Target, Mini-ribonuclease 3 from Lachnospiraceae (possibly a single domain of it): MEKSIGLDSVSDLNLADQITKEFFDMMTGKDTAAWKEKMPPSQMSPLTLAFMGDCIFDLVVRTIVVESGNAPVNKLHNRAAHYVKAPSQMVMLNLIKDEFTEEEMAVYKRGRNAKSYTSAKNASIIEYRVATGFEALIGYLYLNRQFGRALYLLHLGIERFDQIEK

Starting binder, a 65-residue minibinder: NKEIRKLRRKYKRQYYRKKASKEYLVETLDELPDKEERIAWIKELKAEMKILKKIIKELEKLLNQ

Predicted starting complex, target first:
């Protein structure tokens, strides 16, 4: 029987989840005594979740920017900054939030509504709050071993963001 | 036409950025946002109204040519 191995997006995302699960096992050790009790991501502070989501967002964007072509590092930095800055994250969030599950929407809103110390004079508080919510969602999905879902949403956001700039 | 494409991209960025901000405003009215957030909204809306009033005046001048 002929099997089509052209990997579809669903297969790629399930593989990402499995690899991520093994990655976490390696970091925590397979010794169950090392991390026996973990706070579930649903109980973590949304600011802690956004702390992780900031890193994951940046990792994905930098990967895309580097893989798009060779360039001096200052140009790579500027290209990455275009996607990761708060106004861009707010636009991306708005373009993809119709794809959120109820659980994902709740995590986003927790992060969006989290209190932060920012001067209104330094930046748009709206942009900071929406971006924090987006990063909280991404961090939640990563820590909850749903990295495939996080990658799907980030890819969709970047793709739609690029399309509206055409 | 490289420069026109750059201007179009800038316009689209501003348009979608403002659209996303307005969606946030609508979504949070029912959630009783904190005082600092309401102050930020008022500032943003007032700044936008100032620009729109200027544009409207210019368009009205063109109609009366």

The target site was largely helical. It included nonpolar side chains (Met90, Val91, Ile126, Val130), charged ones (Lys97, Arg112, Glu127, Glu165) and a loop around Lys121. All structures and binding outcomes described here were computed, and none was measured.

## Round 1: position 20

The first mutation put tyrosine in place of Ala20, in the binder's first helix. The starting design had no reliable pose on the target, so the alanine had no known contacts. Relative to the start, predicted binding deteriorated. The variant had no reliable pose either, which left the cause unclear, and it was dropped.

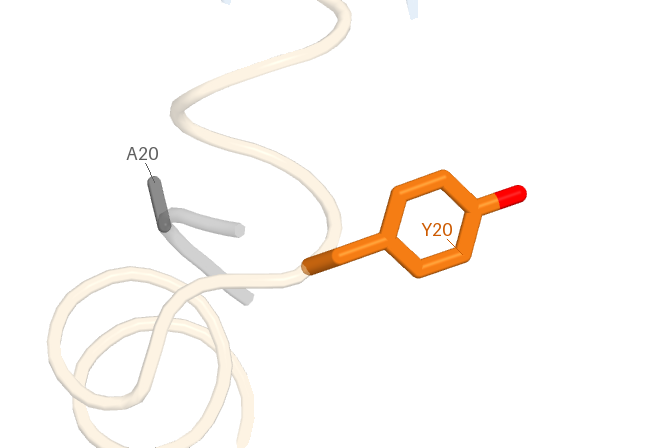
Tyrosine in place of Ala20, with no target residue near enough to draw; close-ups show old side chains in gray, new ones in orange and target residues in blue. In every panel, a dashed line is a polar contact in that particular model; the discussion ignores those that don't recur across predictions.

## Round 2: positions 17 and 27

Lysine went in place of both Arg17 and Glu27, first-helix residues with no assignable contacts. The binder bearing them underperformed the starting design in the prediction. One mutation kept a charge and the other reversed one, but without a credible pose neither could be blamed. Both were discarded.

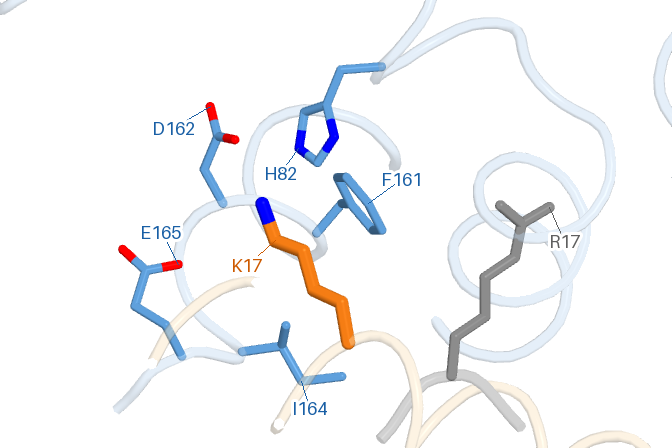
Lysine in place of Arg17, with target His82, Ile164 and Glu165.

## Round 3: positions 16 and 27

Arginine in place of Tyr16 was paired with serine in place of Glu27, again in the first helix and without known partners. The modelled effect on binding was negative. The pose remained uncertain, so contacts offered no explanation, and the starting design stayed.

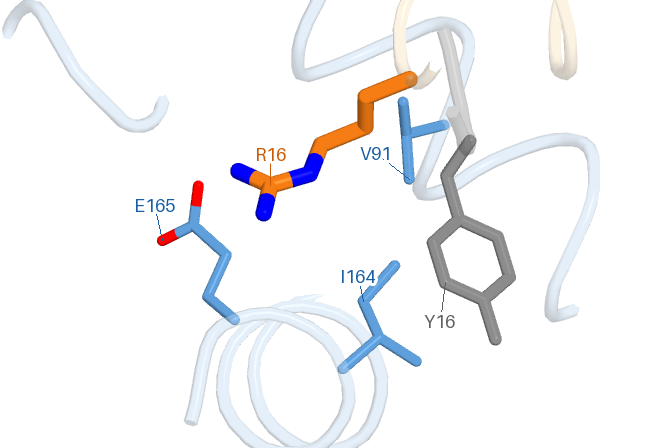
Arginine in place of Tyr16, with target Val91, Ile164 and Glu165.

## Round 4: positions 23 and 36

Aspartate went in place of Glu23 in the first helix and arginine in place of Glu36 in the second, neither having established contacts. The pair left predicted affinity about where it was. No dependable pose emerged, and neither was kept.

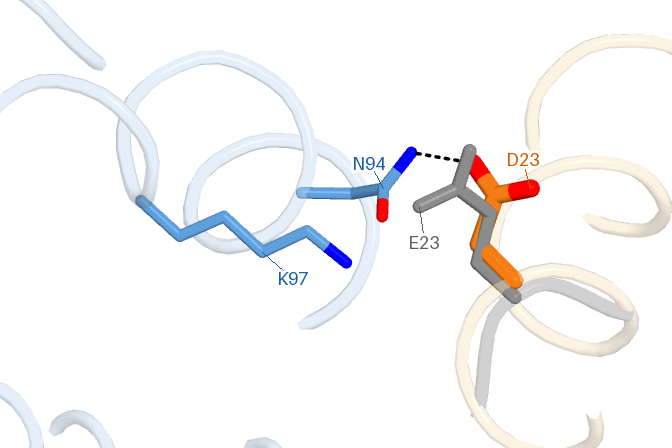
Aspartate in place of Glu23, with target Asn94 and Lys97.

## Round 5: positions 24 and 64

This round put isoleucine in place of Tyr24 in the first helix and alanine in place of Asn64 at the end of the second, both still without known partners. Judged against the start, they conferred improved predicted binding.

A credible pose appeared, with Ile24 against the target's Met90, Asn94, Ile126 and Val130, while Ala64 made no lasting contact. A compact hydrophobic side chain plausibly suited this mostly nonpolar patch better than tyrosine, although the mutations were not tested separately. This became the best design so far.

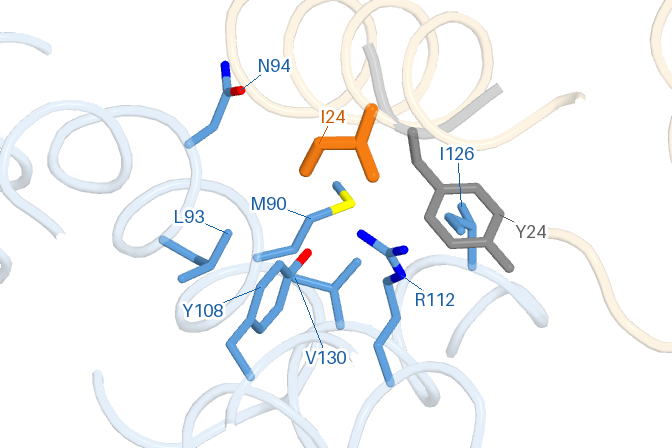
Isoleucine in place of Tyr24, with target Met90, Asn94, Ile126 and Val130.

## Round 6: positions 17 and 20

Isoleucine went in place of Arg17, which had lain against the target's Pro87 and formed a salt bridge with Glu127. Tryptophan went in place of Ala20, which had nestled against target Met90, Val91 and Asn94. The variant's predicted affinity came out behind that of the best design so far.

The pose became unreliable. Losing the salt bridge, crowding the alanine's space or both could have been responsible, and the pair was dropped.

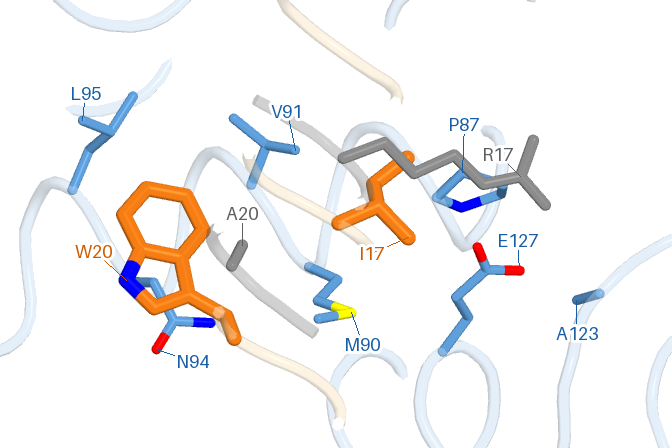
Isoleucine in place of Arg17 and tryptophan in place of Ala20, with target Pro87, Met90, Val91, Asn94 and Glu127.

## Round 7: position 9

Lysine went in place of Arg9, a first-helix residue that only grazed the target's Glu165. Relative to the best design so far, computed binding improved.

Lys9 also just grazed Glu165. Elsewhere, binder Glu44 met target Ser124 and binder Glu48 approached the like-charged target Glu127, while binder Lys12 and Ile24 lost their packing on target Glu165 and Ile126, respectively. These mixed changes did not explain the gain. Lys9 was carried forward.

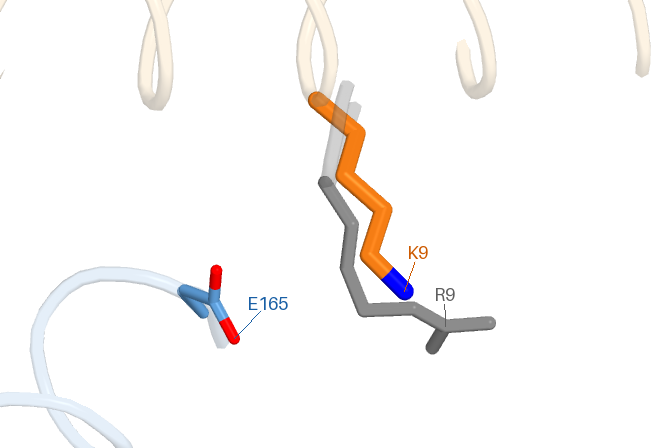
Lysine in place of Arg9, with target Glu165.

## Round 8: positions 28 and 51

Alanine went in place of first-helix Thr28, which had rested on the target's Arg112, and threonine in place of second-helix Ile51, which had no stable target contact. In the model, this binder performed much like the best design so far.

Ala28 scarcely reached Arg112, Thr51 found no partner, and binder Ser21 gained contact with target Ile126. The threonine's packing on Arg112 seemed dispensable, but neither mutation was kept.

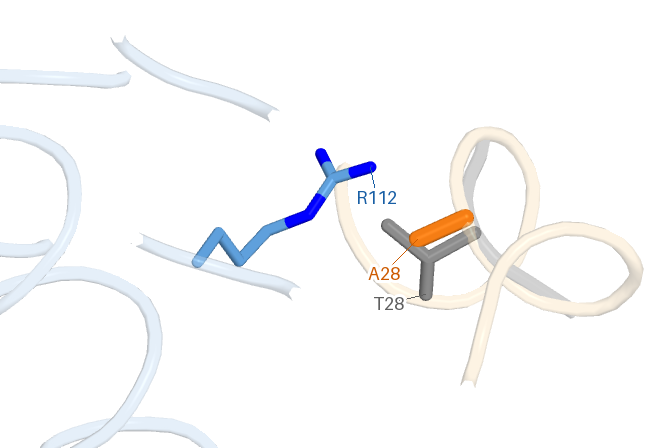
Alanine in place of Thr28, with target Arg112.

## Round 9: positions 20 and 31

Aspartate in place of Ala20 came with asparagine in place of Glu31. The alanine had sat against target Met90, Val91 and Asn94, and the glutamate, late in the first helix, had formed salt bridges with target Lys109 and Arg112. The predicted effect on binding was strongly negative.

No reliable pose remained. Burying a charge against nonpolar residues and giving up salt bridges were both plausible costs, which this round could not separate. Both mutations were rejected.

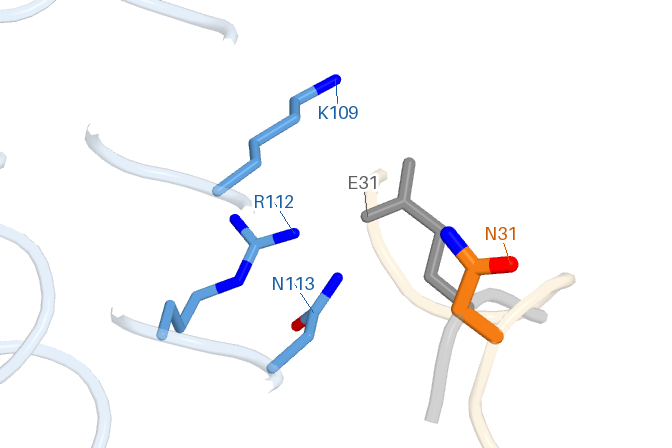
Asparagine in place of Glu31, overlaid on the earlier pose, with target Lys109, Arg112 and Asn113.

## Round 10: position 31

Glutamine alone went in place of Glu31, the partner of the target's Lys109 and Arg112. This weakened predicted affinity.

The pose again became uncertain. Glutamine has nearly the shape of glutamate but no charge, so this design probably relied on the attraction to those basic residues. Glu31 stayed.

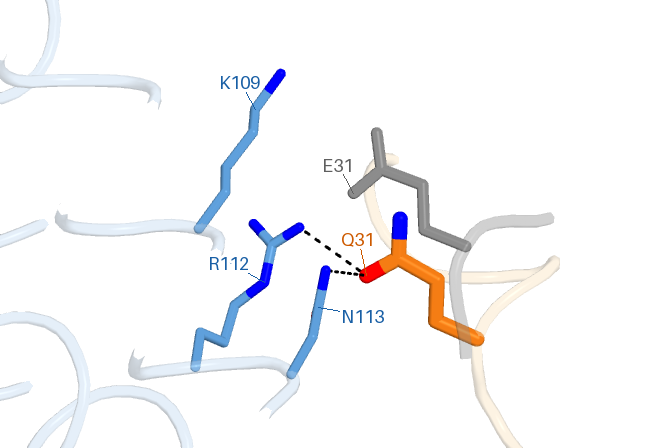
Glutamine in place of Glu31, with target Lys109, Arg112 and Asn113.

## Round 11: positions 21 and 61

Glutamine went in place of first-helix Ser21, which had touched the target's Met90, and arginine in place of second-helix Lys61, which had no lasting target contact. Judged against the best design so far, the pair conferred greatly improved binding in the prediction.

Gln21 kept the Met90 contact and added a hydrogen bond to target Glu127, while Arg61 stayed off the interface. Binder Leu25 now packed against target Ile126, and binder Trp41 against target Asn122 and Ala123. Binder Thr28 lost its packing on target Arg112, and salt bridges from binder Glu31 to target Lys109 and from binder Glu37 to target Arg129 disappeared. Glutamine's longer reach was a likely contributor, though it was not tested alone. Both mutations were carried forward.

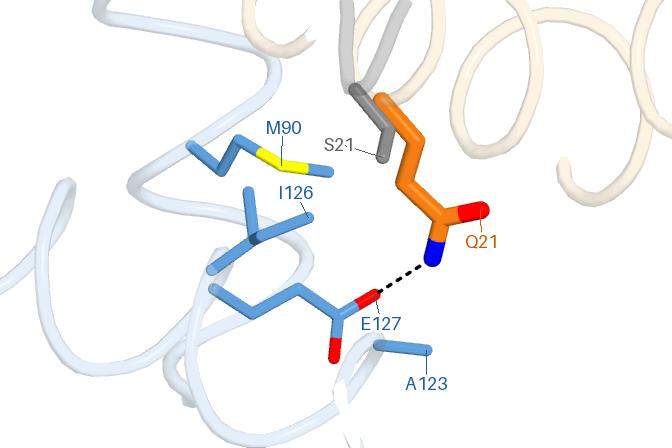
Glutamine in place of Ser21, with target Met90, Ala123, Ile126 and Glu127.

## Round 12: positions 9 and 23

Arginine returned in place of Lys9, which had brushed the target's Glu165, and aspartate went in place of Glu23, which had hydrogen-bonded to target Asn94. The variant's expected affinity came out ahead of the best design so far.

Arg9 now packed against Glu165, Asp23 kept the hydrogen bond while also packing against Asn94, and binder Lys12 gained contact with target Lys166. A snugger fit at either position may have helped. Since lysine had been favored in round 7, the preference at position 9 either depended on context or was outweighed by Asp23. Both mutations were kept.

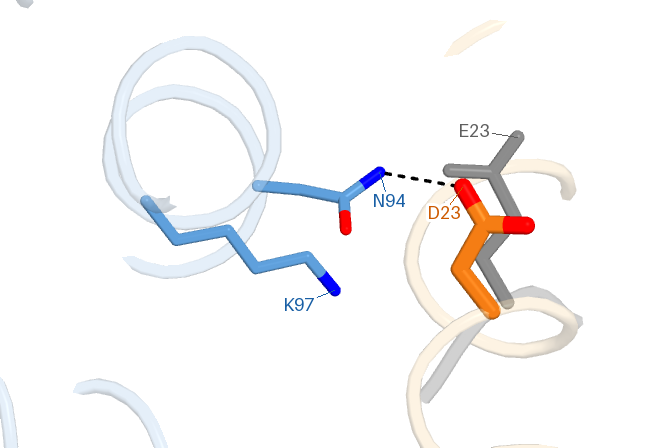
Aspartate in place of Glu23, with target Asn94 and Lys97.

## Round 13: position 12

Glycine went in place of first-helix Lys12, which had lain against the target's Glu165 and Lys166 and hydrogen-bonded to the Lys166 backbone. Relative to the best design so far, modelled binding deteriorated sharply.

Gly12 made no stable contact and the pose shifted. Despite some new contacts, binder Arg13 lost its salt bridge to target Glu165, and binder Gln21 its hydrogen bond to target Glu127. Glycine probably removed an anchor and may also have loosened the helix. Lys12 was retained.

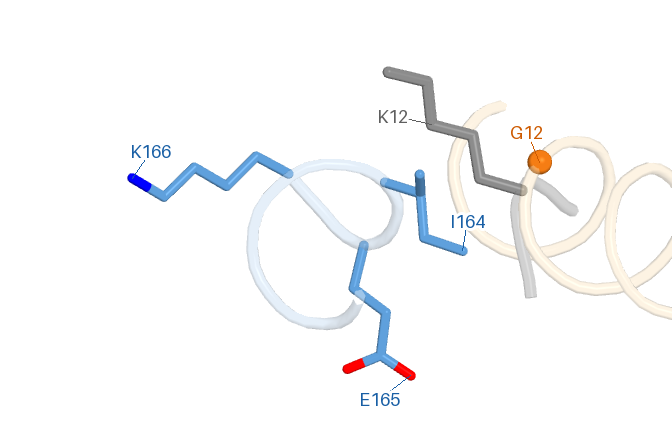
Glycine in place of Lys12, with target Ile164, Glu165 and Lys166.

## Round 14: position 31

Glutamine was tried again in place of Glu31, whose salt bridge was now to target Arg112 alone. The binder bearing it was predicted to perform about like the best design so far.

Gln31 only skimmed target Arg112 and Asn113, and binder Arg38 gained a hydrogen bond to target Tyr117. The charge seemed to matter less than in round 10, perhaps because the Lys109 bridge was already gone and other contacts held the pose. The mutation was not adopted.

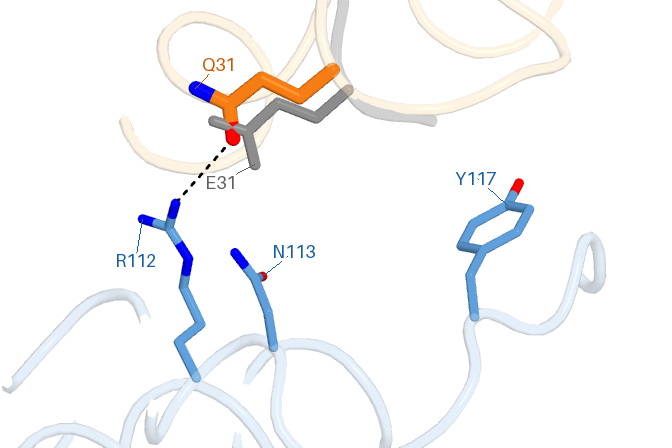
Glutamine in place of Glu31, with target Arg112, Asn113 and Tyr117.

## Round 15: positions 16 and 38

Proline went in place of Tyr16, which had packed against the target's Ile164, and lysine in place of second-helix Arg38, which had grazed target Ser119 and Ala120. The computed effect on binding was negative.

Pro16 still touched Ile164, while Lys38 had no steady partner. Some packing was gained elsewhere, but salt bridges from binder Glu27 to target Arg112 and from binder Glu44 to target Lys121 were lost. Proline tends to distort helices and was the likelier cause, though not an isolated one. Neither mutation was kept.

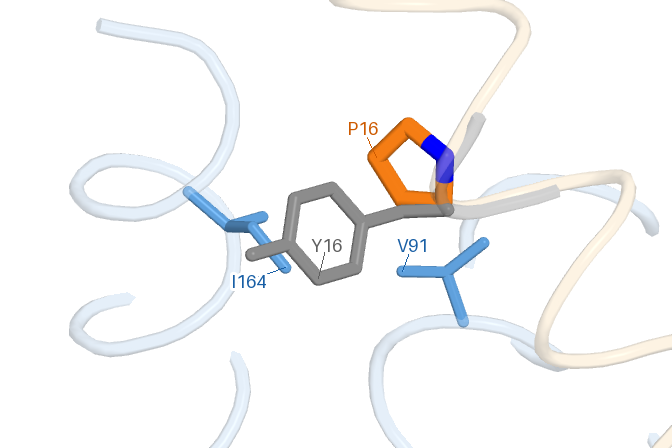
Proline in place of Tyr16, with target Val91 and Ile164.

## Round 16: position 25

Valine went in place of Leu25, a first-helix residue packed against the target's Ile126. This greatly weakened predicted affinity.

Val25 hardly reached Ile126, and the pose shifted. Binder Gln21 moved onto Ile126 and lost its hydrogen bond to target Glu127, and the bridge from binder Glu27 to target Arg112 broke. Valine, shorter and less suited to helices, apparently could not fill leucine's space. Leu25 stayed.

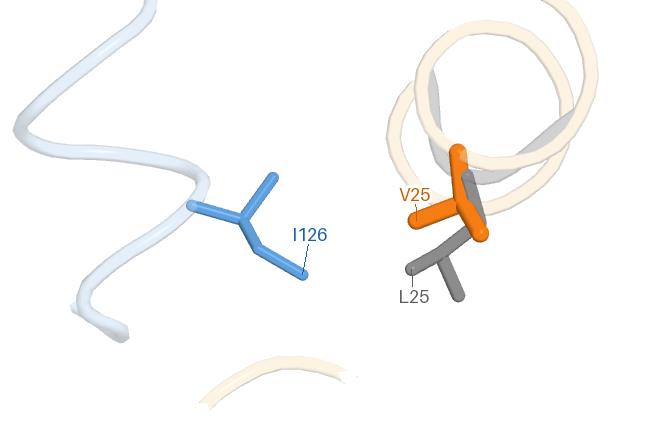
Valine in place of Leu25, with target Ile126.

## Round 17: position 44

Aspartate went in place of second-helix Glu44, which had formed a salt bridge with Lys121 in the target's loop. Judged against the best design so far, it conferred much diminished binding in the model.

Asp44 lay against target Ser124 instead, the pose shifted, and binder Trp41 lost its packing on Lys121. Salt bridges gained elsewhere did not compensate. With the charge unchanged, the shorter reach was the likely problem, and the mutation was dropped.

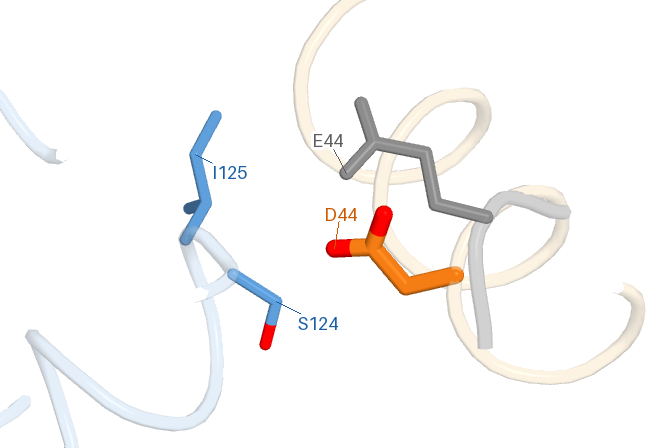
Aspartate in place of Glu44, with target Ser124 and Ile125.

## The final design

The best design overall came from round 12, with a confidently modelled interface and far better predicted binding than the start. It carried Gln21, Asp23, Ile24, Arg61 and Ala64, with position 9 back at arginine.

Final sequence: NKEIRKLRRKYKRQYYRKKAQKDILVETLDELPDKEERIAWIKELKAEMKILKKIIKELERLLAQ

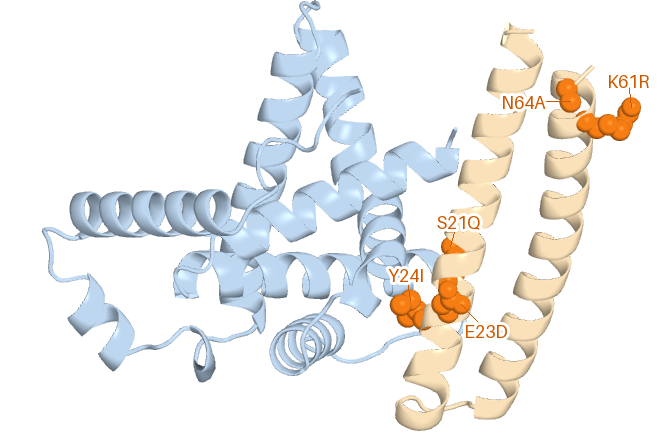
The final complex, with the target in pale blue, the binder in pale orange and side chains that differ from the start as orange spheres.

## What the target wants

The predictions favored a first helix with a hydrophobic center: binder Ala20 against target Met90 and Val91, Ile24 against Ile126 and Val130, and Leu25 against Ile126. Beside these, binder Gln21 and Arg17 engaged target Glu127, and binder Asp23 hydrogen-bonded to target Asn94.

Charged residues held the flanks. The binder's basic Arg9, Lys12 and Arg13 met target Glu165, with binder Tyr16 on neighboring Ile164. The binder's acidic Glu27 paired with target Lys97 and Arg112, helped by Glu31, whose charge mattered in only one of two backgrounds. From the second helix, binder Trp41 packed on the target's Lys121 loop and Ile126, and binder Glu44 bridged to Lys121.

The clearest changes to avoid, according to the predictions, were glycine at position 12 and shorter side chains at 25 or 44, even with the chemistry conserved. Bulk or charge at 20 and proline at 16 also looked unfavorable, though that evidence came mostly from paired mutations.